# Mutating a minibinder against bacterial adenosine 5'-phosphosulfate reductase

Target sequence: MLKELDLTTLNTALSTASPQEVIRWAVDTFGARLAMQSSMQKTACALMHMAAEICPEIEIIFVDTGVHFPETLALRDEYQQRFHLNIRTVAPKLTWEEQFAKYGRHLYLYDDEFDPPGYRECCRLRKEIPFLEAVQGRFDAVIGGLMRAEGGTRSRIDVVSPDPRLPGYKIYPLAHWSEEQVDAYIREHDLPVHPLYAHGYASIGCHTCTTPIREGEPKRAGRWRHIREAHPERYKDGLYCGINLEDRRPRGS

Starting minibinder: SIKEKINKLKAELLKLIVGAEVETREKLMGEYKKLYYKVKKIEDEEEQLKKYEEFMERVKEILK

Folding the sequences together gives this model.
């Protein structure tokens, strides 16, 4: 039976806590029923290092979509080896080739009249379902790397919020950190980061749906660029996958 | 079928492109996506296949 939390009192107390204090609290509260989700981006790198120092037994769930950059997989392996982390790789039921054969098309290239659009169905099949199958019924809480500093729908996230899909809670230890604080942590501990950041990438997802950004563009301008540029009026406020509930509300449809 | 040939070619193209060094990979992926949107407007499946075959030959030459 999941323990019900007083989220108002808890978030007041945790809003001034360090990320390490939040992770310690989560370990003490949920024990073996605590997981971490990692995408191998900078925030995930900081969190994985903190987990290694606090409780290396935390199960870290990495969803291998089958279309990650090779550099992403290499970074996962480097973190597991260097910090002795408990990383569990999960994958969609269908390989990339099997999905392609089943649908007869590249779902990630479509935003047509389907509801949901093809690119969102691709993310559902390859990211959301494998993640939910890995956590549902097994964990009462999952740590993620969202920050308010990322803006948009993320600007008002709490450190702890309910997640009905578990059911349980999502925990964002970096919610109140700035990007500068993440960068400082990475420098202080000499942490490896995704090498594509040095090649003009600012937000990194699947190699099919991620490009470098151009001068003056926001960080996520490289995510689903092919869809956004084909339908700029529809997606003037950006595109998202559905793995984070905070991102799910479509805008400007 | 011609559709099956096109789908196999698309899958092979993705494998080849992702294996390239970073700058070449990004350029070829951009070109592939532009080709995809152009070709889907073509009604003749044999012409579609020809366009993908031409691109495959170009990709293989670049990555050789």
């Amino acid at each position: 039976m999941l323990k019900e939390l007083d989220l108002t009192t808890l978030n007041t107390a945790l809003s001034t806590a360090s990320p390490q204090e939040v992770i310690r609290w989560a370990v003490d509260t949920f024990g073996a029923r605590l997981a971490m989700q990692s995408s191998m981006q900078k925030t995930a790198c900081a969190l994985m290092h903190m987990a290694a120092e606090i409780c290396p037994e935390i199960e870290i769930i990495f969803v291998d979509t089958g279309v990650h950059f090779p550099e992403t997989l290499a970074l996962r392996d480097e973190y597991q080896q260097r910090f002795h982390l408990n990383i569990r790789t999960v994958a969609p039921k269908l390989t990339w080739e099997e999905q392609f054969a089943k649908y007869g098309r590249h779902l990630y290239l479509y935003d047509d009249e389907f509801d949901p659009p093809g690119y969102r169905e691709c993310c559902r099949l390859r990211k959301e379902i494998p993640f939910l199958e890995a956590v549902q019924g097994r964990f009462d809480a999952v740590i993620g790397g969202l920050m308010r500093a990322e803006g948009g729908t993320r600007s008002r996230i709490d450190v702890v919020s309910p997640d009905p899909r578990l059911p349980g809670y999502k925990i964002y230890p970096l919610a109140h950190w700035s990007e500068e604080q993440v960068d400082a942590y990475i420098r202080e501990h000499d942490l490896p980061v995704h090498p594509l950041y040095a090649h003009g990438y600012a937000s990194i997802g699947c190699h099919t749906c991620t490009t470098p950004i151009r001068e003056g563009e926001p960080k996520r301008a490289g995510r689903w660029r092919h869809i956004r540029e084909a339908h700029p009026e529809r997606y003037k406020d950006g595109l998202y996958c559905g793995i984070n509930l905070e991102d799910r509300r479509p805008r400007g449809s | 079928s011609i559709k099956e040939k096109i789908n196999k070619l698309k899958a092979e193209l993705l494998k080849l492109i992702v294996g390239a060094e970073v700058e070449t990979r990004e350029k070829l992926m951009g070109e592939y996506k532009k080709l995809y949107y152009k070709v889907k407007k073509i009604e003749d499946e044999e012409e579609q296949l020809k366009k993908y075959e031409e691109f495959m030959e170009r990709v293989k030459e670049i990555l050789k």

All structures and outcomes described here were predicted by computation, and none was measured.

## Contacts along both binder helices

The N7F/R25N mutant was predicted to bind less tightly than the starting design. In the binder's first helix, Asn7 had rested against the target's Phe100, while Arg25 in the second lay against Phe69 and formed a salt bridge with Glu71. A short, neutral asparagine cannot supply that bridge, but the mutant could not be placed reliably on the target, and either mutation may have been responsible.

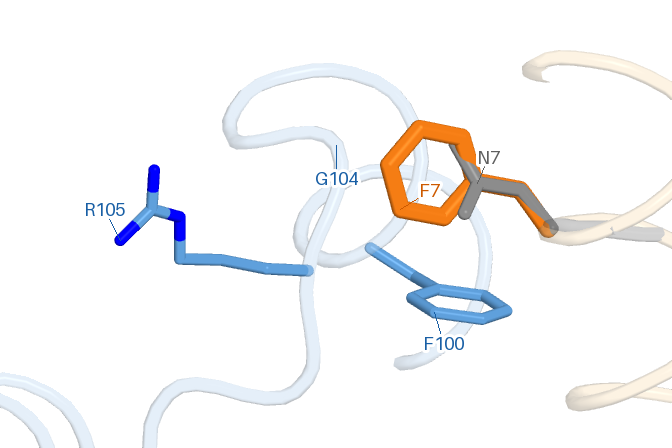
N7F near the target's Phe100 and Arg105, overlaid on the earlier pose, with the old side chain gray, the new one orange and target residues blue. These views use one predicted model apiece and draw its polar contacts as dashes; only those that persist from model to model count as bonds in the text.

The modelled interface after L14F/K33F was plausibly less stable. Binder Leu14 had sat against the target's Trp96 and His207, and binder Lys33 had run along Leu109 and His226 to hydrogen-bond with the Thr208 backbone. No dependable pose emerged, though phenylalanine might have crowded the first site and could not have made the bond at the second.

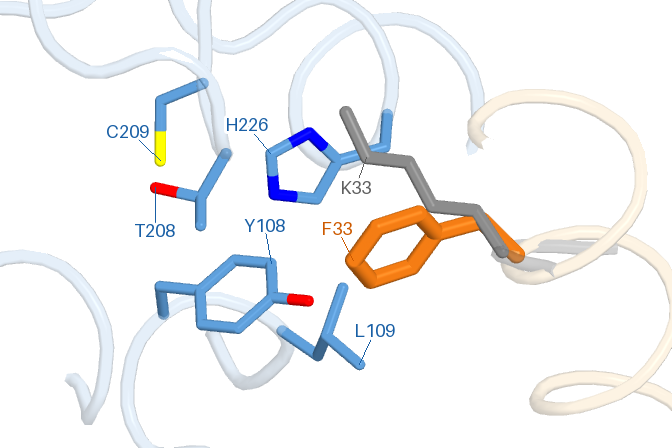
K33F overlaid on the earlier pose, near the target's Leu109, Thr208 and His226.

As for V22F/Y37S, the binder was expected to bind worse. In its second helix, Val22 had nestled against the target's Leu196 and His199, and Tyr37 had hydrogen-bonded to the Leu109 backbone. The pose became uncertain, perhaps because the ring was too bulky, the serine too short, or both.

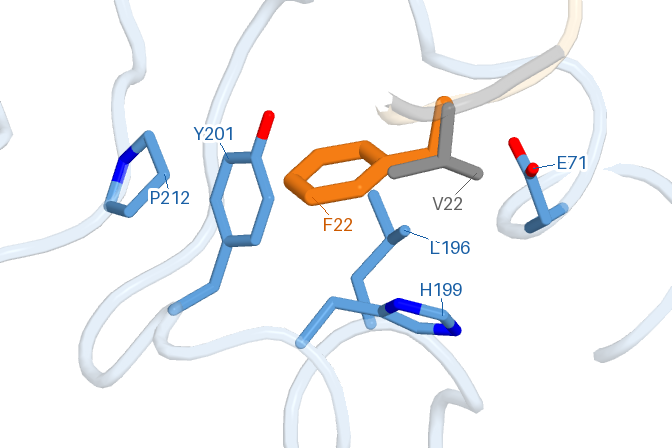
V22F overlaid on the earlier pose, beside the target's Leu196, His199 and Tyr201.

The A11N mutation helped predicted binding and was carried forward. Ala11, in the binder's first helix, had made no consistent contact, whereas asparagine just reached the target's Trp96, Glu97, Phe100 and His106. A small amide probably suited this mixed aromatic and polar patch, although such light contacts only partly explained the gain.

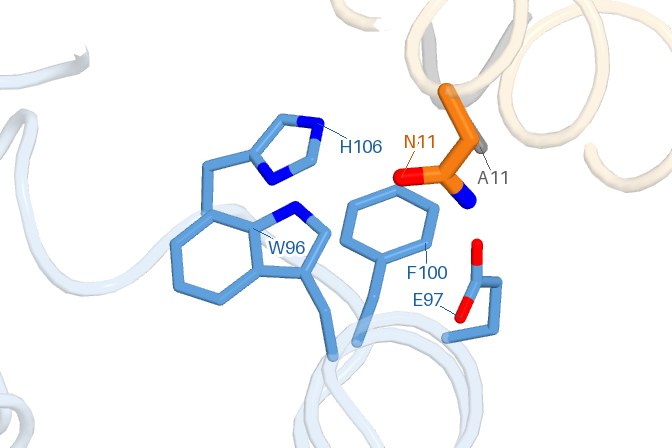
A11N among the target's Trp96, Glu97, Phe100 and His106.

## The face of the second helix

The prediction for E26R/Y36T was a large loss against the best design so far. Binder Glu26 had hydrogen-bonded to the target's Tyr201 and leaned on Thr211 and Pro212. Binder Tyr36 had covered Leu109 and Tyr110, hydrogen-bonding to the latter. The mutant reversed a charge and removed a ring at once, and its placement was too doubtful to show which mattered.

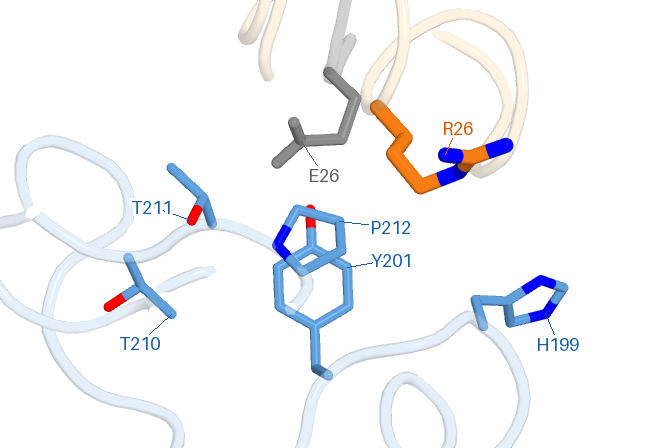
E26R beside the target's Tyr201, Thr211 and Pro212.

When V22L/E26R was introduced, predicted binding declined sharply. The same charge reversal near the target's Tyr201 came with a longer side chain facing Leu196 and His199. Again the new contacts could not be trusted, and arginine had still not been tried alone.

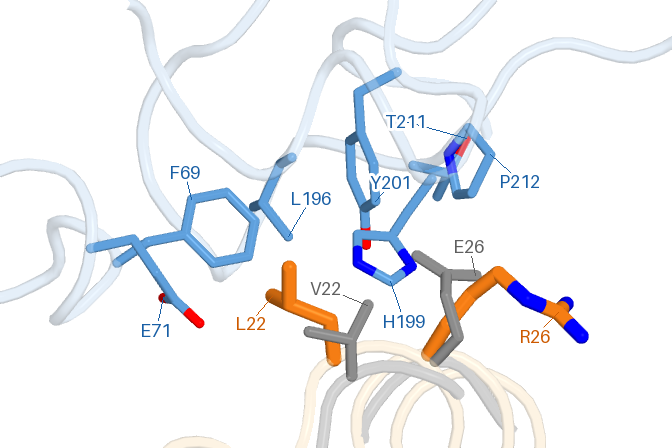
V22L/E26R overlaid on the earlier pose, near the target's Leu196, His199, Tyr201 and Pro212.

The Y32P mutant was expected to bind far less tightly than the best design so far. Binder Tyr32 had only grazed the target's His106 and Tyr108, so lost contact seemed an insufficient reason. Proline lacks the backbone NH that a helix needs, and it probably distorted the second helix, which would fit the absence of a convincing pose.

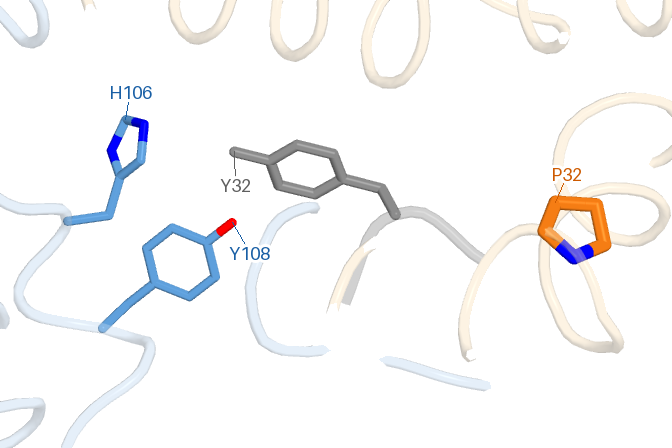
Y32P overlaid on the earlier pose, next to the target's His106 and Tyr108.

With V22L alone, the modelled interface was much less stable, and the binder had no well-defined position. Leucine is one carbon larger than valine and branches farther from the backbone, so the site at the target's Leu196 and His199 appeared sensitive to shape. This mutation could by itself have accounted for the V22L/E26R result.

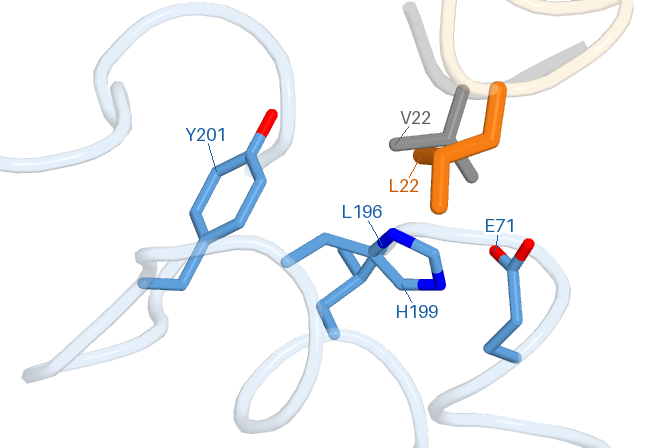
V22L facing the target's Leu196 and His199.

As for V22L/Y37M, predicted binding ended up far worse, again without a reliable pose. Methionine could not reproduce the hydrogen bond from binder Tyr37 to the target's Leu109 backbone. With Leu22 present, however, its own cost could not be judged.

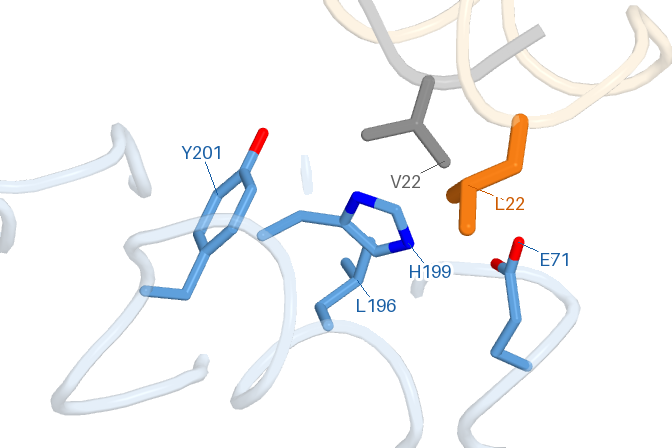
V22L in the double mutant, with the target's Glu71, Leu196, His199 and Tyr201.

## The target's stretch from Phe100 to Tyr110

The K10M/K40R pair helped predicted binding greatly, and this mutant became the best design so far. In the binder's first helix, Met10 lay against the target's Phe100 and His106 as lysine had, but without a charge. In the second, Lys40 had only brushed Tyr110, whereas Arg40 rested on it and hydrogen-bonded to it, despite the like charge of the target's Arg105 nearby. Binder Tyr36 also gained a hydrogen bond to the His106 backbone. Methionine and the flat guanidinium group both suit aromatic neighbors, so either could have contributed.

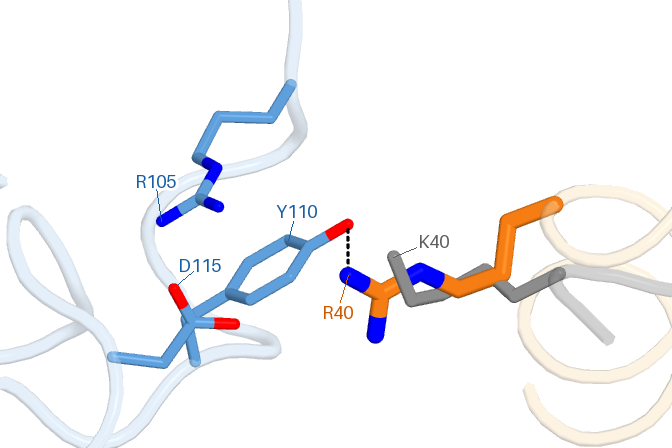
K40R with the target's Arg105, Tyr110 and Asp115.

The prediction for E23N/Y36W was essentially no change, and the mutant was not kept. Binder Asn23 came just within reach of the target's His199, where glutamate had made no lasting contact. Binder Trp36 still covered Leu109 and Tyr110 but lost the tyrosine's hydrogen bonds, and binder Met10, Asn11 and Tyr32 lost contacts too. Aromatic coverage may have mattered more here than those bonds.

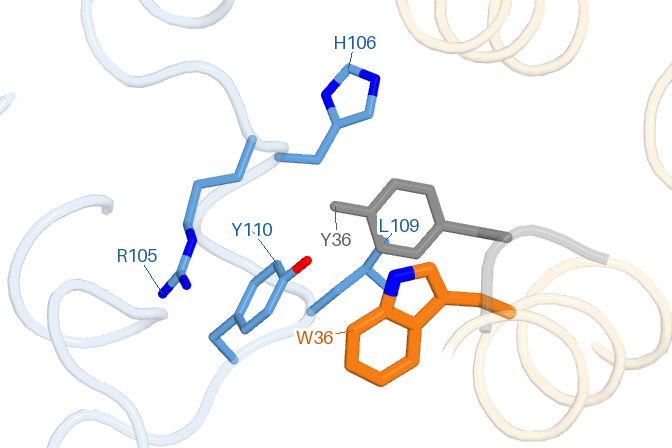
Y36W beside the target's His106, Leu109 and Tyr110.

## Along the second helix, from Leu196 to Tyr110 of the target

When R25L/Y32L was introduced, predicted binding fell steeply, and no trustworthy pose was found. Leucine could replace neither the salt bridge from binder Arg25 to the target's Glu71 nor the hydrogen bond from binder Tyr32 to His106. Both mutants lacking Arg25 had now fared poorly, suggesting that its charge mattered, though each carried another mutation.

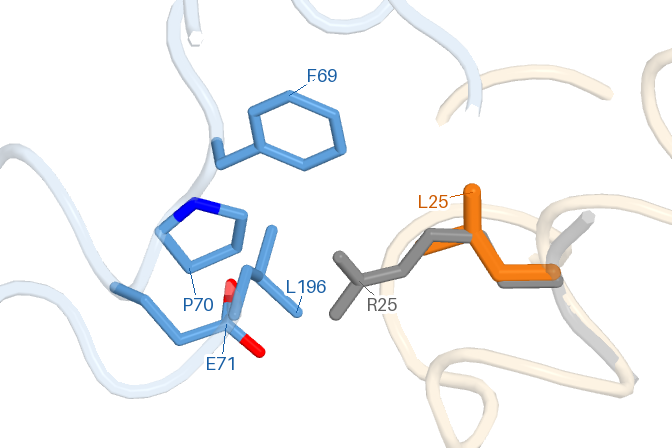
R25L overlaid on the earlier pose, near the target's Phe69 and Glu71.

The E26F/Y36T mutant was expected to bind much less tightly than the best design so far. Binder Phe26 kept contact with the target's Pro212 but lost Tyr201, and Thr36 reached Leu109 but no longer His106 or Tyr110. Binder Tyr32 and Lys33 also slipped off His106 and Leu109, respectively, although Asn11 gained a hydrogen bond to Trp96. Threonine, small and a poor helix former, was a suspect in both mutants that carried it, but was never isolated.

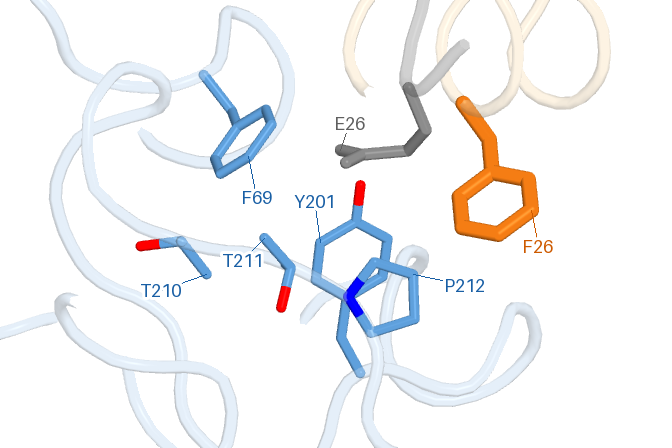
E26F beside the target's Tyr201, Thr211 and Pro212.

The modelled interface after E26H/Y36F was plausibly more stable, and both mutations were carried forward. Binder His26 gave up the hydrogen bond to the target's Tyr201 and settled against Thr211 and Pro212. Phe36 covered Leu109 and Tyr110 without the tyrosine's hydrogen bonds. Elsewhere in the binder, Asn11 bonded to His106, Lys33 bonded to His226 and Met29 met Tyr108, while Met10 left Phe100, Asn11 left Glu97 and Tyr32 lost its bond to His106. The gain may have come from this overall reseating, and neither mutation could be credited alone.

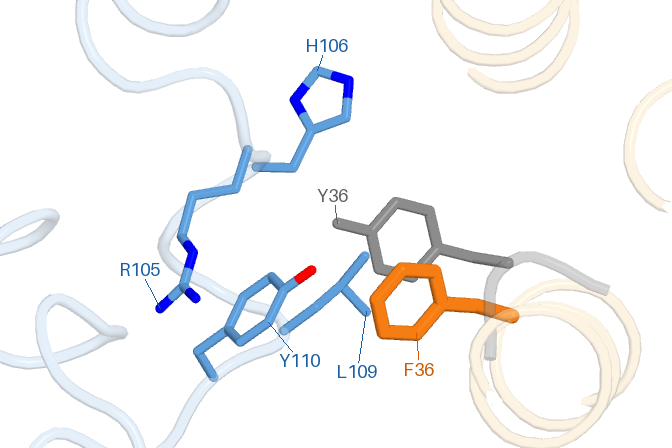
Y36F with the target's His106, Leu109 and Tyr110.

As for M29L, the binder was predicted to bind about as well as before, and methionine stayed. Midway along the second helix, Met29 had reached the target's Tyr108 and Thr208, whereas the shorter leucine only skimmed His207. Binder Lys33 lost its bond to His226, but binder Leu14 gained contact with His207, perhaps compensating.

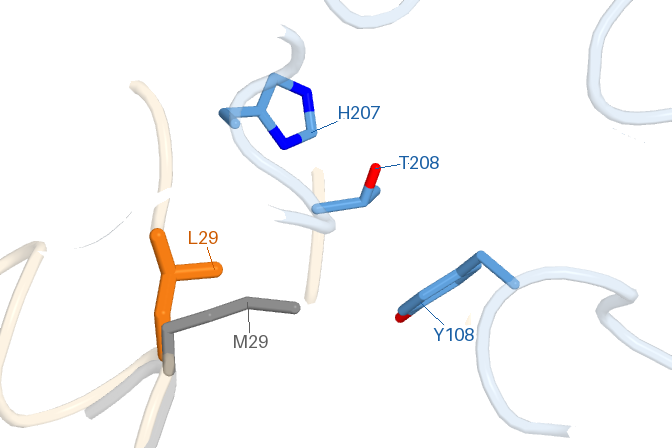
M29L near the target's Tyr108, His207 and Thr208.

The V22I mutation was neutral for predicted binding and was not kept. Isoleucine held valine's contacts with the target's Leu196 and His199, and binder Leu14 again met His207. Isoleucine has leucine's size but branches at the beta carbon like valine, so branching probably mattered more here than an extra carbon.

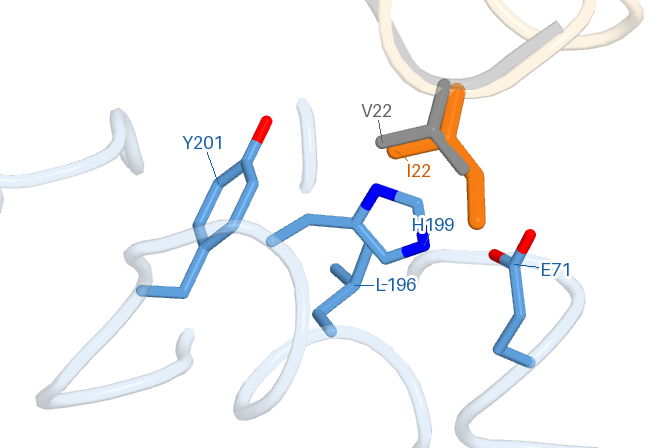
V22I facing the target's Leu196 and His199.

The prediction for N11K/H26Q was a large loss. Binder Lys11 lay against the target's Glu97 and lacked asparagine's hydrogen bond to His106, while Gln26 touched Tyr201 and Pro212 but left Thr211. Binder Leu14 gained His207, but Met29 came away from Tyr108 and Thr208, and Lys33 lost its bond to His226. The M29L mutant had tolerated similar losses, so the cause more likely lay at position 11, position 26 or both.

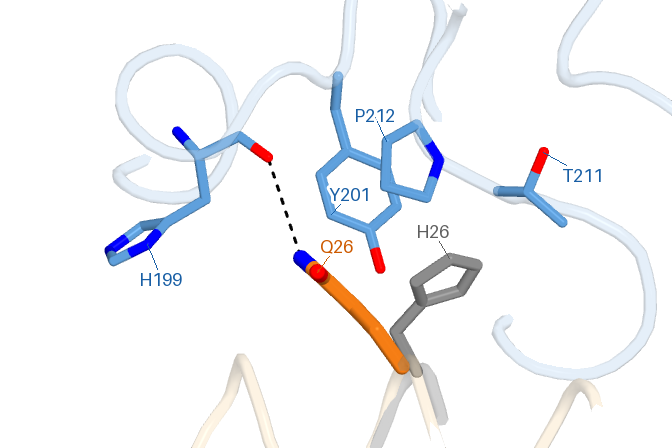
H26Q beside the target's Tyr201, Thr211 and Pro212.

## The whole interface

The best design overall carried K10M/A11N/E26H/Y36F/K40R. It had a confidently modelled interface and was predicted to bind far better than the starting design.

Final minibinder: SIKEKINKLMNELLKLIVGAEVETRHKLMGEYKKLFYKVRKIEDEEEQLKKYEEFMERVKEILK

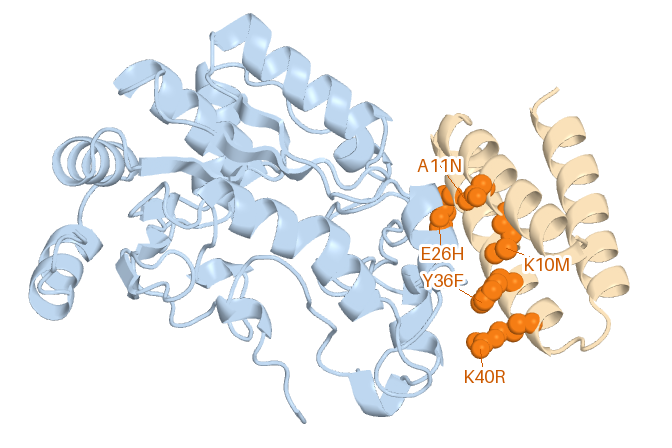
The final complex, with the target pale blue, the binder pale orange and the mutated side chains as orange spheres.

On the binder's first helix, the predictions favored Met10 and a small, hydrogen-bonding Asn11 at the target's His106. Beside them, Asn7 met Phe100, Leu14 met Trp96, Lys15 formed a salt bridge with Glu97, and Val18 touched Pro70 and His207.

On the second helix, they favored beta-branched valine or isoleucine at 22 against the target's Leu196 and His199, Arg25 paired with Glu71, and His26 on Thr211 and Pro212. Position 29 accepted methionine or leucine, and position 36 did best with an aromatic ring over Leu109 and Tyr110. Binder Lys33 and Tyr37 supplied hydrogen bonds to the target's backbone, while Arg40 lay on Tyr110 and, in the final model, formed a salt bridge with Asp115.

The clearest things to avoid were leucine at 22 and proline within the second helix. The predictions also disfavored threonine at 36, arginine, phenylalanine or glutamine at 26, lysine at 11, and replacing Arg25, Lys33 or Tyr37, but those warnings rested on double mutants and were less certain.